# Designing a nanobody against MarR

The target is the regulatory protein MarR from Spirochaetales.

Target sequence: MQHSLSRLVAILHRNHAMYVNRVLKPWNITSGEVGFLMTLYQEEGRTQEQLSSILSIDKAAATRALTSLQDKGYIQRRVNEQDKRCKCIYLTQKAKELRQVITTQVRTWNSKAANLIGESTYDQLCLSLETILSNEKAE

Starting nanobody, numbered sequentially along the chain: QLQLVESGGGLVQAGGSMRLSCAASGSVSDAMDGWHRQAPGKQRELVAAILKKATRYDDSVKGRFTISRDNTKNTVYLQMNSLKVEDTAVYYCARFQGDYFIRAVYWGQGTQVTVSS

Here is the predicted structure of the unmutated complex.
Amino acid sequence: MQHSLSRLVAILHRNHAMYVNRVLKPWNITSGEVGFLMTLYQEEGRTQEQLSSILSIDKAAATRALTSLQDKGYIQRRVNEQDKRCKCIYLTQKAKELRQVITTQVRTWNSKAANLIGESTYDQLCLSLETILSNEKAE
Amino acid sequence: QLQLVESGGGLVQAGGSMRLSCAASGSVSDAMDGWHRQAPGKQRELVAAILKKATRYDDSVKGRFTISRDNTKNTVYLQMNSLKVEDTAVYYCARFQGDYFIRAVYWGQGTQVTVSS
Repeated sequence: MQHSLSRLVAILHRNHAMYVNRVLKPWNITSGEVGFLMTLYQEEGRTQEQLSSILSIDKAAATRALTSLQDKGYIQRRVNEQDKRCKCIYLTQKAKELRQVITTQVRTWNSKAANLIGESTYDQLCLSLETILSNEKAE
Repeated sequence: QLQLVESGGGLVQAGGSMRLSCAASGSVSDAMDGWHRQAPGKQRELVAAILKKATRYDDSVKGRFTISRDNTKNTVYLQMNSLKVEDTAVYYCARFQGDYFIRAVYWGQGTQVTVSS
């Protein structure tokens, strides 16, 4: 089997998604939904378009994930009275109370990787990956 | 929104030294900070990057430039030694900031570095 970045990224992404689905099952949160919650935990009041752009997720997938999260009681949409074109997305109290638990479970994947390869190697890996990503956007 | 402000640029003779600073309005320990440069008529290129203690340099500046970060001052530095005429460019600082899934890119407005022979 040849080593390639393309194949490794695809496998790591799938394994990470399966991990997220497993550890967040008690709260009925999926790998397709968790990115939206994590983004909102950093800053509420973003539009669906902003969230979709930040996460690099197409509109249909974003709509499905946000609707699912709303139906599960984790988010709510509000029209901003100062800008009625802004249908902004906010966390419910249910989601806010789970912030620490959810973020801890999600971040454990990174801790496992850092433990396996060593923290110095982990940081250099992250720097290399960020360099690749930054070159794509800088151009 | 995060703002990045470069300073320290100017005119310097070849062989000289200069230190660029990039002050950020916020601090995030997981951010990748970097310096890019763009010479007239050329594409912007990465010069140096830093993430925690890890650093990376373009081959053309390795051994001459040093990137560092002071988290208490929210400031990233580029120490440039043994400057050459080909180092002449507008230097931009950038921050690539994110948590688990989130990645946002912020750019400064740039500072001119001119190296005269």

All structures and binding outcomes here are computed predictions, and none has been checked by experiment.

## CDR3 and CDR1 against the target's helices

Problem: In the starting nanobody, our first reference, what does mutating phenylalanine 96 to threonine do?

Solution: The variant is expected to be a stronger binder and becomes the reference. In CDR3, Phe96 rests against the target's Ser134, whereas Thr96 only grazes Ser134 and Glu130. The contacts do not explain the gain, though a ring may be too bulky here.

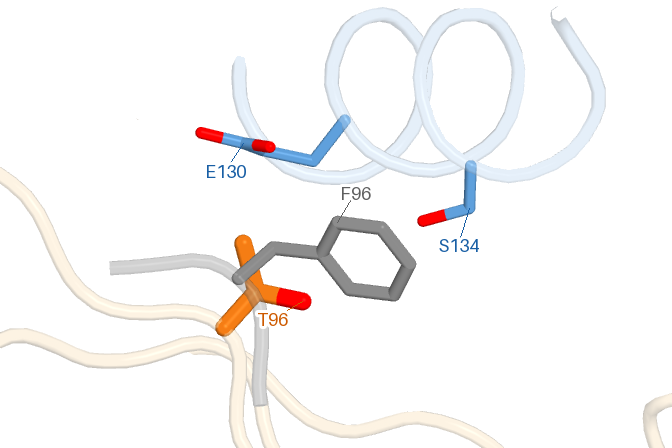
Phenylalanine 96 (gray) to threonine (orange), with the target's Glu130 and Ser134 in blue. Each close-up shows one of several predicted models, with close polar atoms joined by dashes; some don't hold up in repeat predictions, and the text doesn't count them.

Problem: How does CDR3 respond to mutating phenylalanine 101 to histidine and isoleucine 102 to glutamine?

Solution: The pair is computed to be neutral, so the reference stays. His101 gives up the phenyl ring's contacts with the target's Gly35 and Leu55 and just brushes His16. Gln102 stays against the target's Thr39 and Ile54, and hydrogen-bonds to Thr39 and Gln42. The new bonds may offset the lost packing.

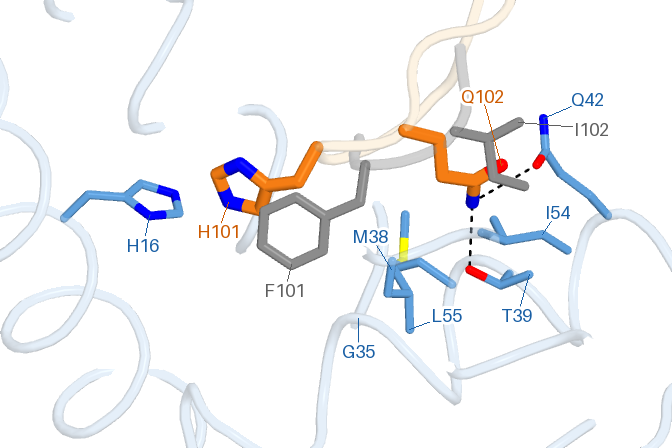
Phenylalanine 101 to histidine and isoleucine 102 to glutamine, with the target's His16, Thr39, Gln42 and Leu55.

Problem: What follows from mutating methionine 32 to valine in CDR1, together with phenylalanine 101 to tyrosine?

Solution: By the model, this variant is more likely to bind, and both mutations are kept. Val32 retains methionine's contacts with the target's Leu127 and Glu130. Tyr101 keeps the target's Gly35 and Leu55 and adds Val34. Fuller coverage of that nonpolar patch may help, but neither mutation is tested alone.

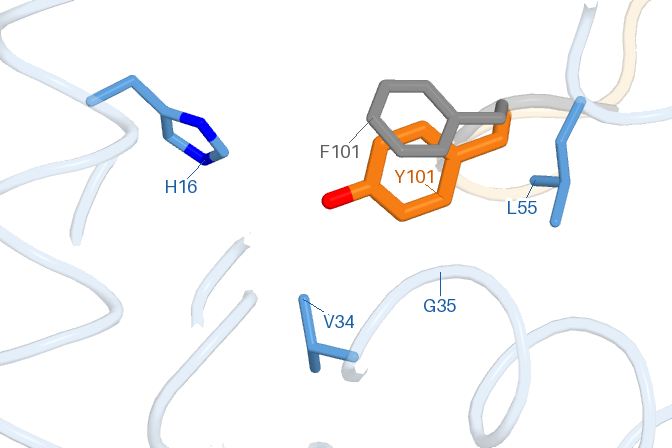
Phenylalanine 101 to tyrosine, with the target's His16, Val34, Gly35 and Leu55.

## CDR2 and CDR3 together

Problem: What is the effect of mutating threonine 55 to serine in CDR2 and tyrosine 100 to glutamate in CDR3?

Solution: Little change is expected, and the reference stands. Binder residue 55 hydrogen-bonds to the target's Gln124 through the backbone, so serine can do the same. Glu100 stays against the target's Val106 and Arg107, leaves Met38, and hydrogen-bonds to Asn110 instead of Arg107, perhaps an even trade.

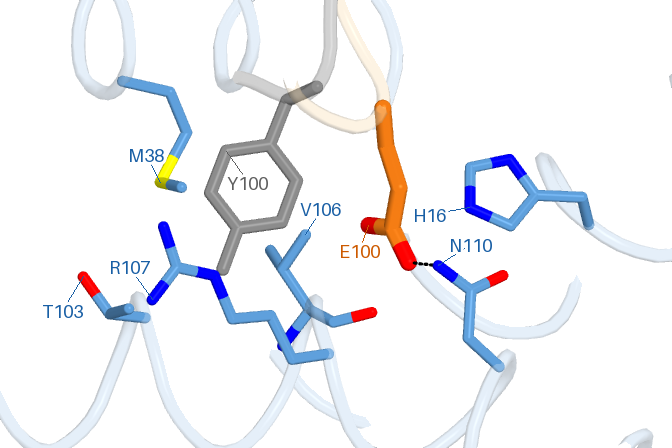
Tyrosine 100 to glutamate, with the target's Met38, Val106, Arg107 and Asn110.

Problem: How does a variant fare with threonine 55 to leucine and arginine 103 to methionine?

Solution: It is expected to be a much weaker binder and is dropped. Leu55 preserves the backbone bond. In CDR3, Arg103 forms a salt bridge with the target's Glu130, lies against Leu133 and hydrogen-bonds to Ser134, while uncharged Met103 hardly reaches Glu130. Those losses are the likelier cause.

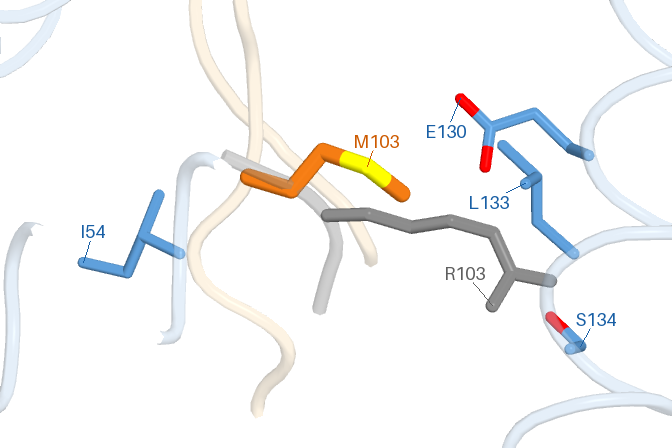
Arginine 103 to methionine, with the target's Glu130, Leu133 and Ser134.

## CDR2 beside the target's Cys126 and Leu127

Problem: What happens on mutating alanine 49 to glycine and leucine 51 to phenylalanine?

Solution: The model finds binding about as likely as before, and neither mutation is kept. Binder residue 49 only skims the target's Leu127 in either form. Phe51, like leucine, sits against the target's Asp123, Cys126 and Leu127, suggesting that either hydrophobic side chain can cover this surface.

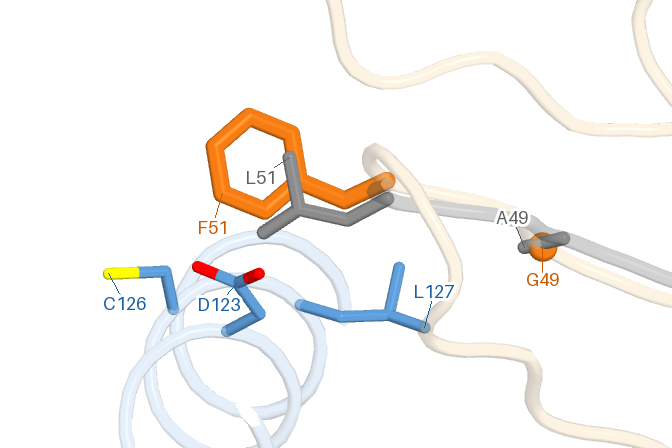
Alanine 49 to glycine and leucine 51 to phenylalanine, with the target's Asp123, Cys126 and Leu127.

Problem: What about mutating leucine 51 to aspartate?

Solution: This is computed to be strongly unfavorable, so Leu51 stays. Asp51 loses contact with the target's Asp123 and scarcely meets Cys126 and Leu127. A short, charged side chain probably covers this patch poorly, and the target's Asp123 may repel it.

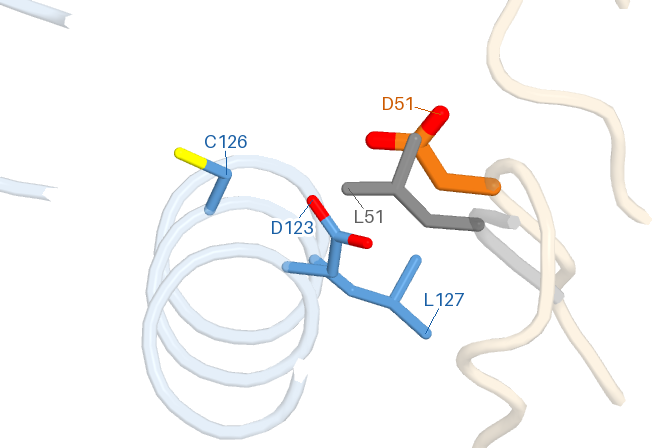
Leucine 51 to aspartate, with the target's Asp123, Cys126 and Leu127.

## Around the target's Arg107 and Asp123

Problem: In CDR3, what comes of mutating aspartate 99 to glutamate and tyrosine 100 to aspartate?

Solution: The pair is expected to help and joins the reference. Glu99 keeps a hydrogen bond to the target's Gln42 and gains a salt bridge to Arg107. Asp100 holds on to the target's Met38, loses Val106, and replaces tyrosine's hydrogen bond to Arg107 with a salt bridge. Two carboxylates around one positive charge plausibly explain the gain, though their shares are unknown.

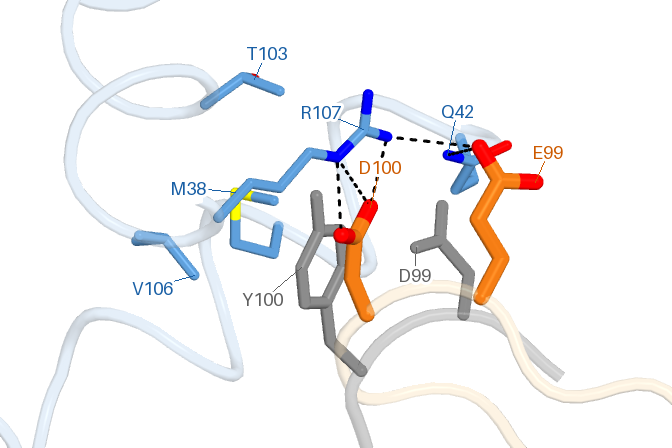
Aspartate 99 to glutamate and tyrosine 100 to aspartate, with the target's Met38, Gln42, Val106 and Arg107.

Problem: What results from mutating leucine 51 to tryptophan and aspartate 100 to valine?

Solution: The variant is far less likely to bind, by the model, and is set aside. Trp51 touches the target's Tyr122 instead of Leu127. Val100 meets the target's Val106 but forfeits Met38 and the Arg107 salt bridge. Excess bulk, lost charge or both could be responsible.

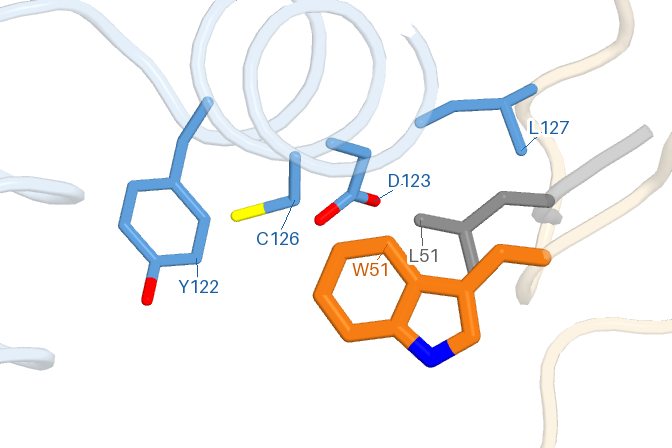
Leucine 51 to tryptophan, with the target's Tyr122, Asp123, Cys126 and Leu127.

Problem: How do valine 32 to isoleucine in CDR1 and lysine 52 to arginine in CDR2 compare with the reference?

Solution: Predicted binding is about the same, so the reference holds. Ile32 touches the target's Leu127 and Glu130 as valine does, and Arg52 maintains the salt bridge to the target's Asp123. Both mutations conserve the chemistry, which fits the result.

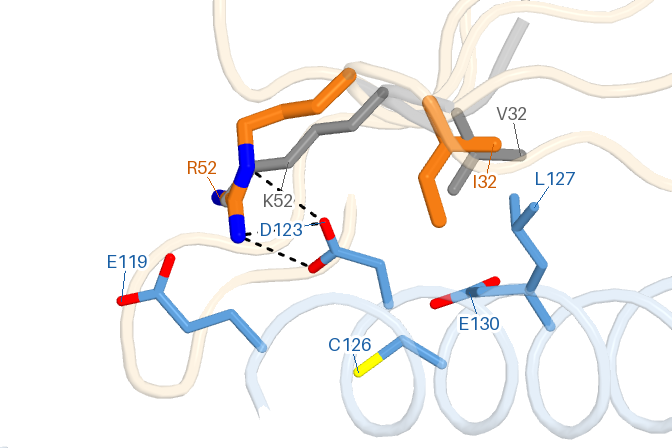
Valine 32 to isoleucine and lysine 52 to arginine, with the target's Asp123, Leu127 and Glu130.

Problem: Within CDR2, what does pairing leucine 51 to phenylalanine with alanine 54 to lysine do?

Solution: The combination is expected to hurt and is not kept. Phe51 retains leucine's partners, and Lys54 adds a hydrogen bond to the target's Ser120. However, the binder's Thr55 loses its backbone bond to the target's Gln124, and the binder's Val32 parts from the target's Leu127. Since Phe51 is tolerated alongside Gly49, lysine is the likelier cause, though it is not isolated.

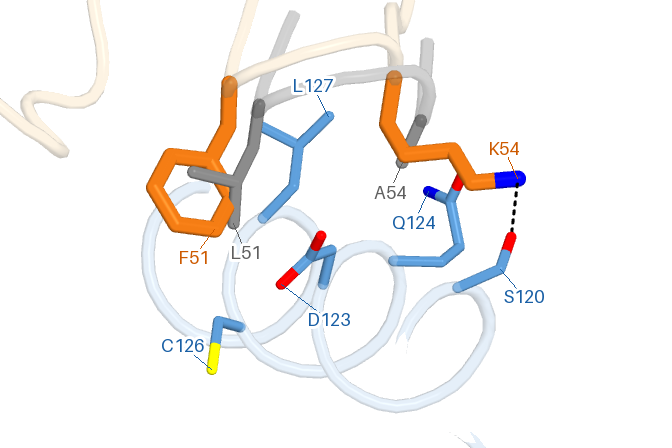
Leucine 51 to phenylalanine and alanine 54 to lysine, with the target's Ser120, Asp123, Gln124 and Leu127.

## CDR3 beside the target's Ile54 and Leu55

Problem: What is the outcome of mutating tyrosine 101 to isoleucine and isoleucine 102 to phenylalanine?

Solution: A much weaker binder is expected, and the reference is unchanged. Ile101 keeps the target's Val34 but exchanges Gly35, Met38 and Leu55 for His16 and Val106. Phe102 loses the target's Ile54. Both new residues are hydrophobic, so shape seems to matter at one or both positions.

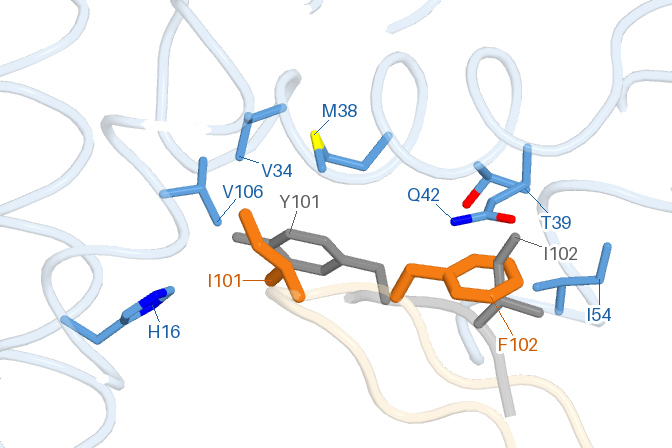
Tyrosine 101 to isoleucine and isoleucine 102 to phenylalanine, with the target's Val34, Met38, Thr39 and Ile54.

## Along the target's helix from Glu130 to Lys137

Problem: Does mutating arginine 56 to tyrosine in CDR2 change the prediction?

Solution: The mutation is computed to be roughly neutral, and Arg56 stays. Either side chain leans on the target's Thr131, so the positive charge appears dispensable. The binder's Thr55 loses its backbone bond here too, suggesting that this loss alone need not be costly.

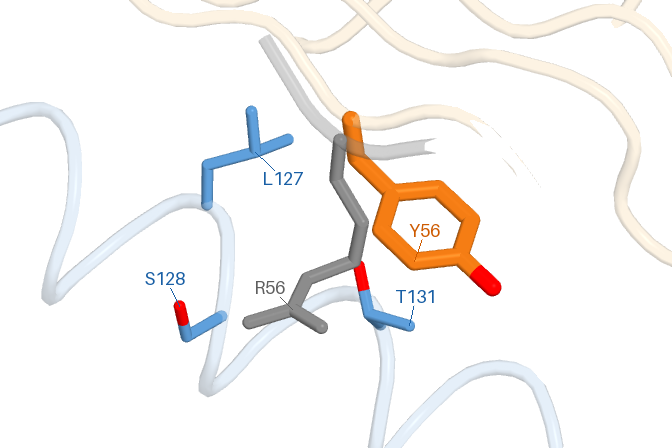
Arginine 56 to tyrosine, with the target's Leu127, Ser128 and Thr131.

Problem: And arginine 103 to leucine in CDR3?

Solution: This is expected to hurt greatly and is rejected. Leu103 still contacts the target's Leu133 and removes a positive charge near Lys137, but cannot pair with Glu130. As with methionine here, the lost salt bridge is the probable cause.

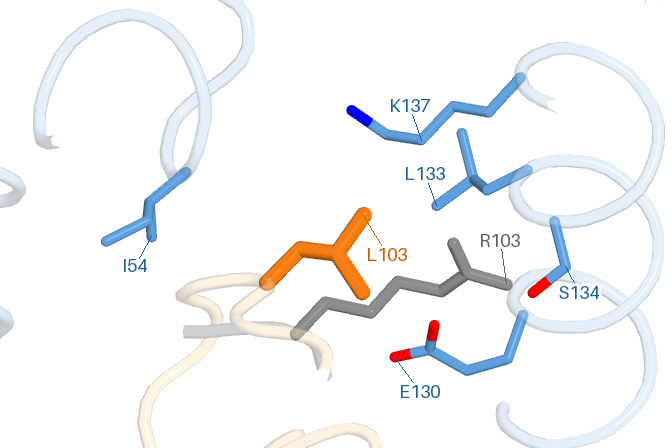
Arginine 103 to leucine, with the target's Glu130, Leu133 and Lys137.

Problem: How does the nanobody fare on mutating threonine 96 to histidine?

Solution: By the model it is less likely to bind, so Thr96 remains. His96 gains a hydrogen bond to the target's Ser134, where threonine only grazes Glu130, so the contacts do not account for the decline. Histidine and phenylalanine both trail threonine, hinting at limited room.

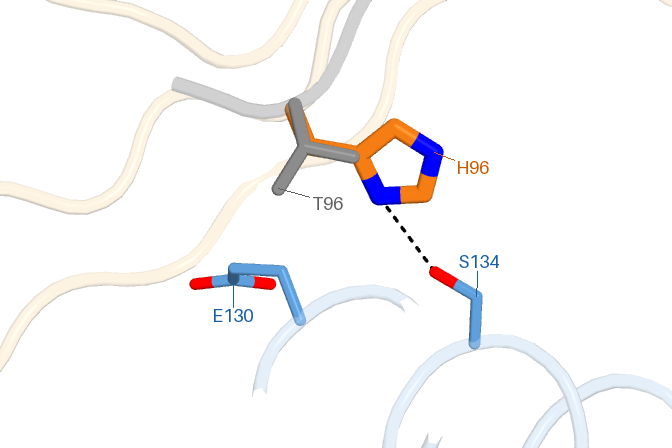
Threonine 96 to histidine, with the target's Glu130 and Ser134.

## CDR3 beside the target's Val34 and Gly35

Problem: What does mutating tyrosine 101 to tryptophan do?

Solution: The variant is expected to bind about equally well, and Tyr101 is retained. Trp101 keeps the target's Val34, Gly35, Met38 and Leu55 and also reaches His16 and Val106. The site seems to accept a larger ring without rewarding it.

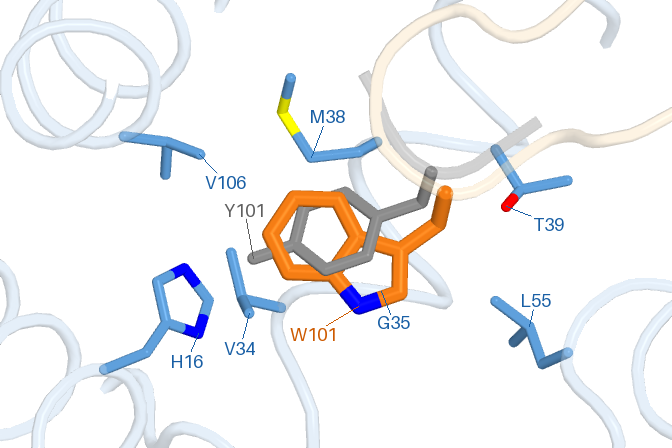
Tyrosine 101 to tryptophan, with the target's His16, Val34, Gly35, Met38, Leu55 and Val106.

## The whole interface

The best design combines methionine 32 to valine, phenylalanine 96 to threonine, aspartate 99 to glutamate, tyrosine 100 to aspartate and phenylalanine 101 to tyrosine. It is expected to be a much stronger binder than the start, with moderate confidence in its modelled interface.

Final sequence: QLQLVESGGGLVQAGGSMRLSCAASGSVSDAVDGWHRQAPGKQRELVAAILKKATRYDDSVKGRFTISRDNTKNTVYLQMNSLKVEDTAVYYCARTQGEDYIRAVYWGQGTQVTVSS

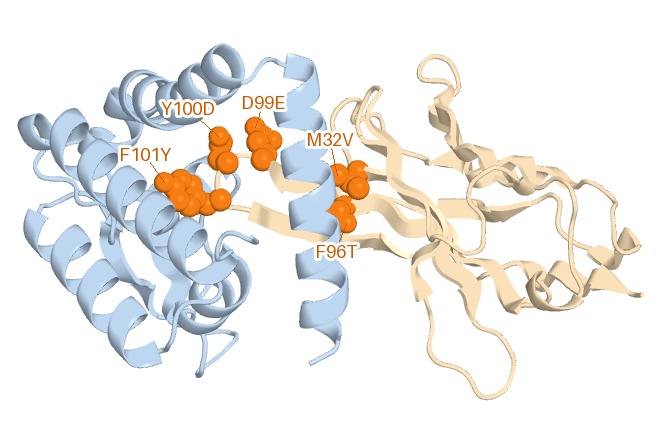
The final complex, with the target pale blue, the binder pale orange and side chains that differ from the start as orange spheres.

In CDR3, the predictions favor complementary charges: acidic residues at 99 and 100 facing the target's Arg107, and arginine at 103 facing its Glu130. They also favor tyrosine or tryptophan at 101 over the target's Val34, Gly35 and Leu55, with isoleucine beside it at 102 and a small residue at 96. In CDR1 and CDR2, they favor medium-sized hydrophobic residues at 32 and 51 against the target's Leu127, and accept lysine or arginine at 52 beside its Asp123.

The predictions argue against a nonpolar residue at binder position 103, aspartate at 51 and a ring at 96. From paired mutations only, they also discourage Trp51 with Val100, Phe51 with Lys54, and Ile101 with Phe102.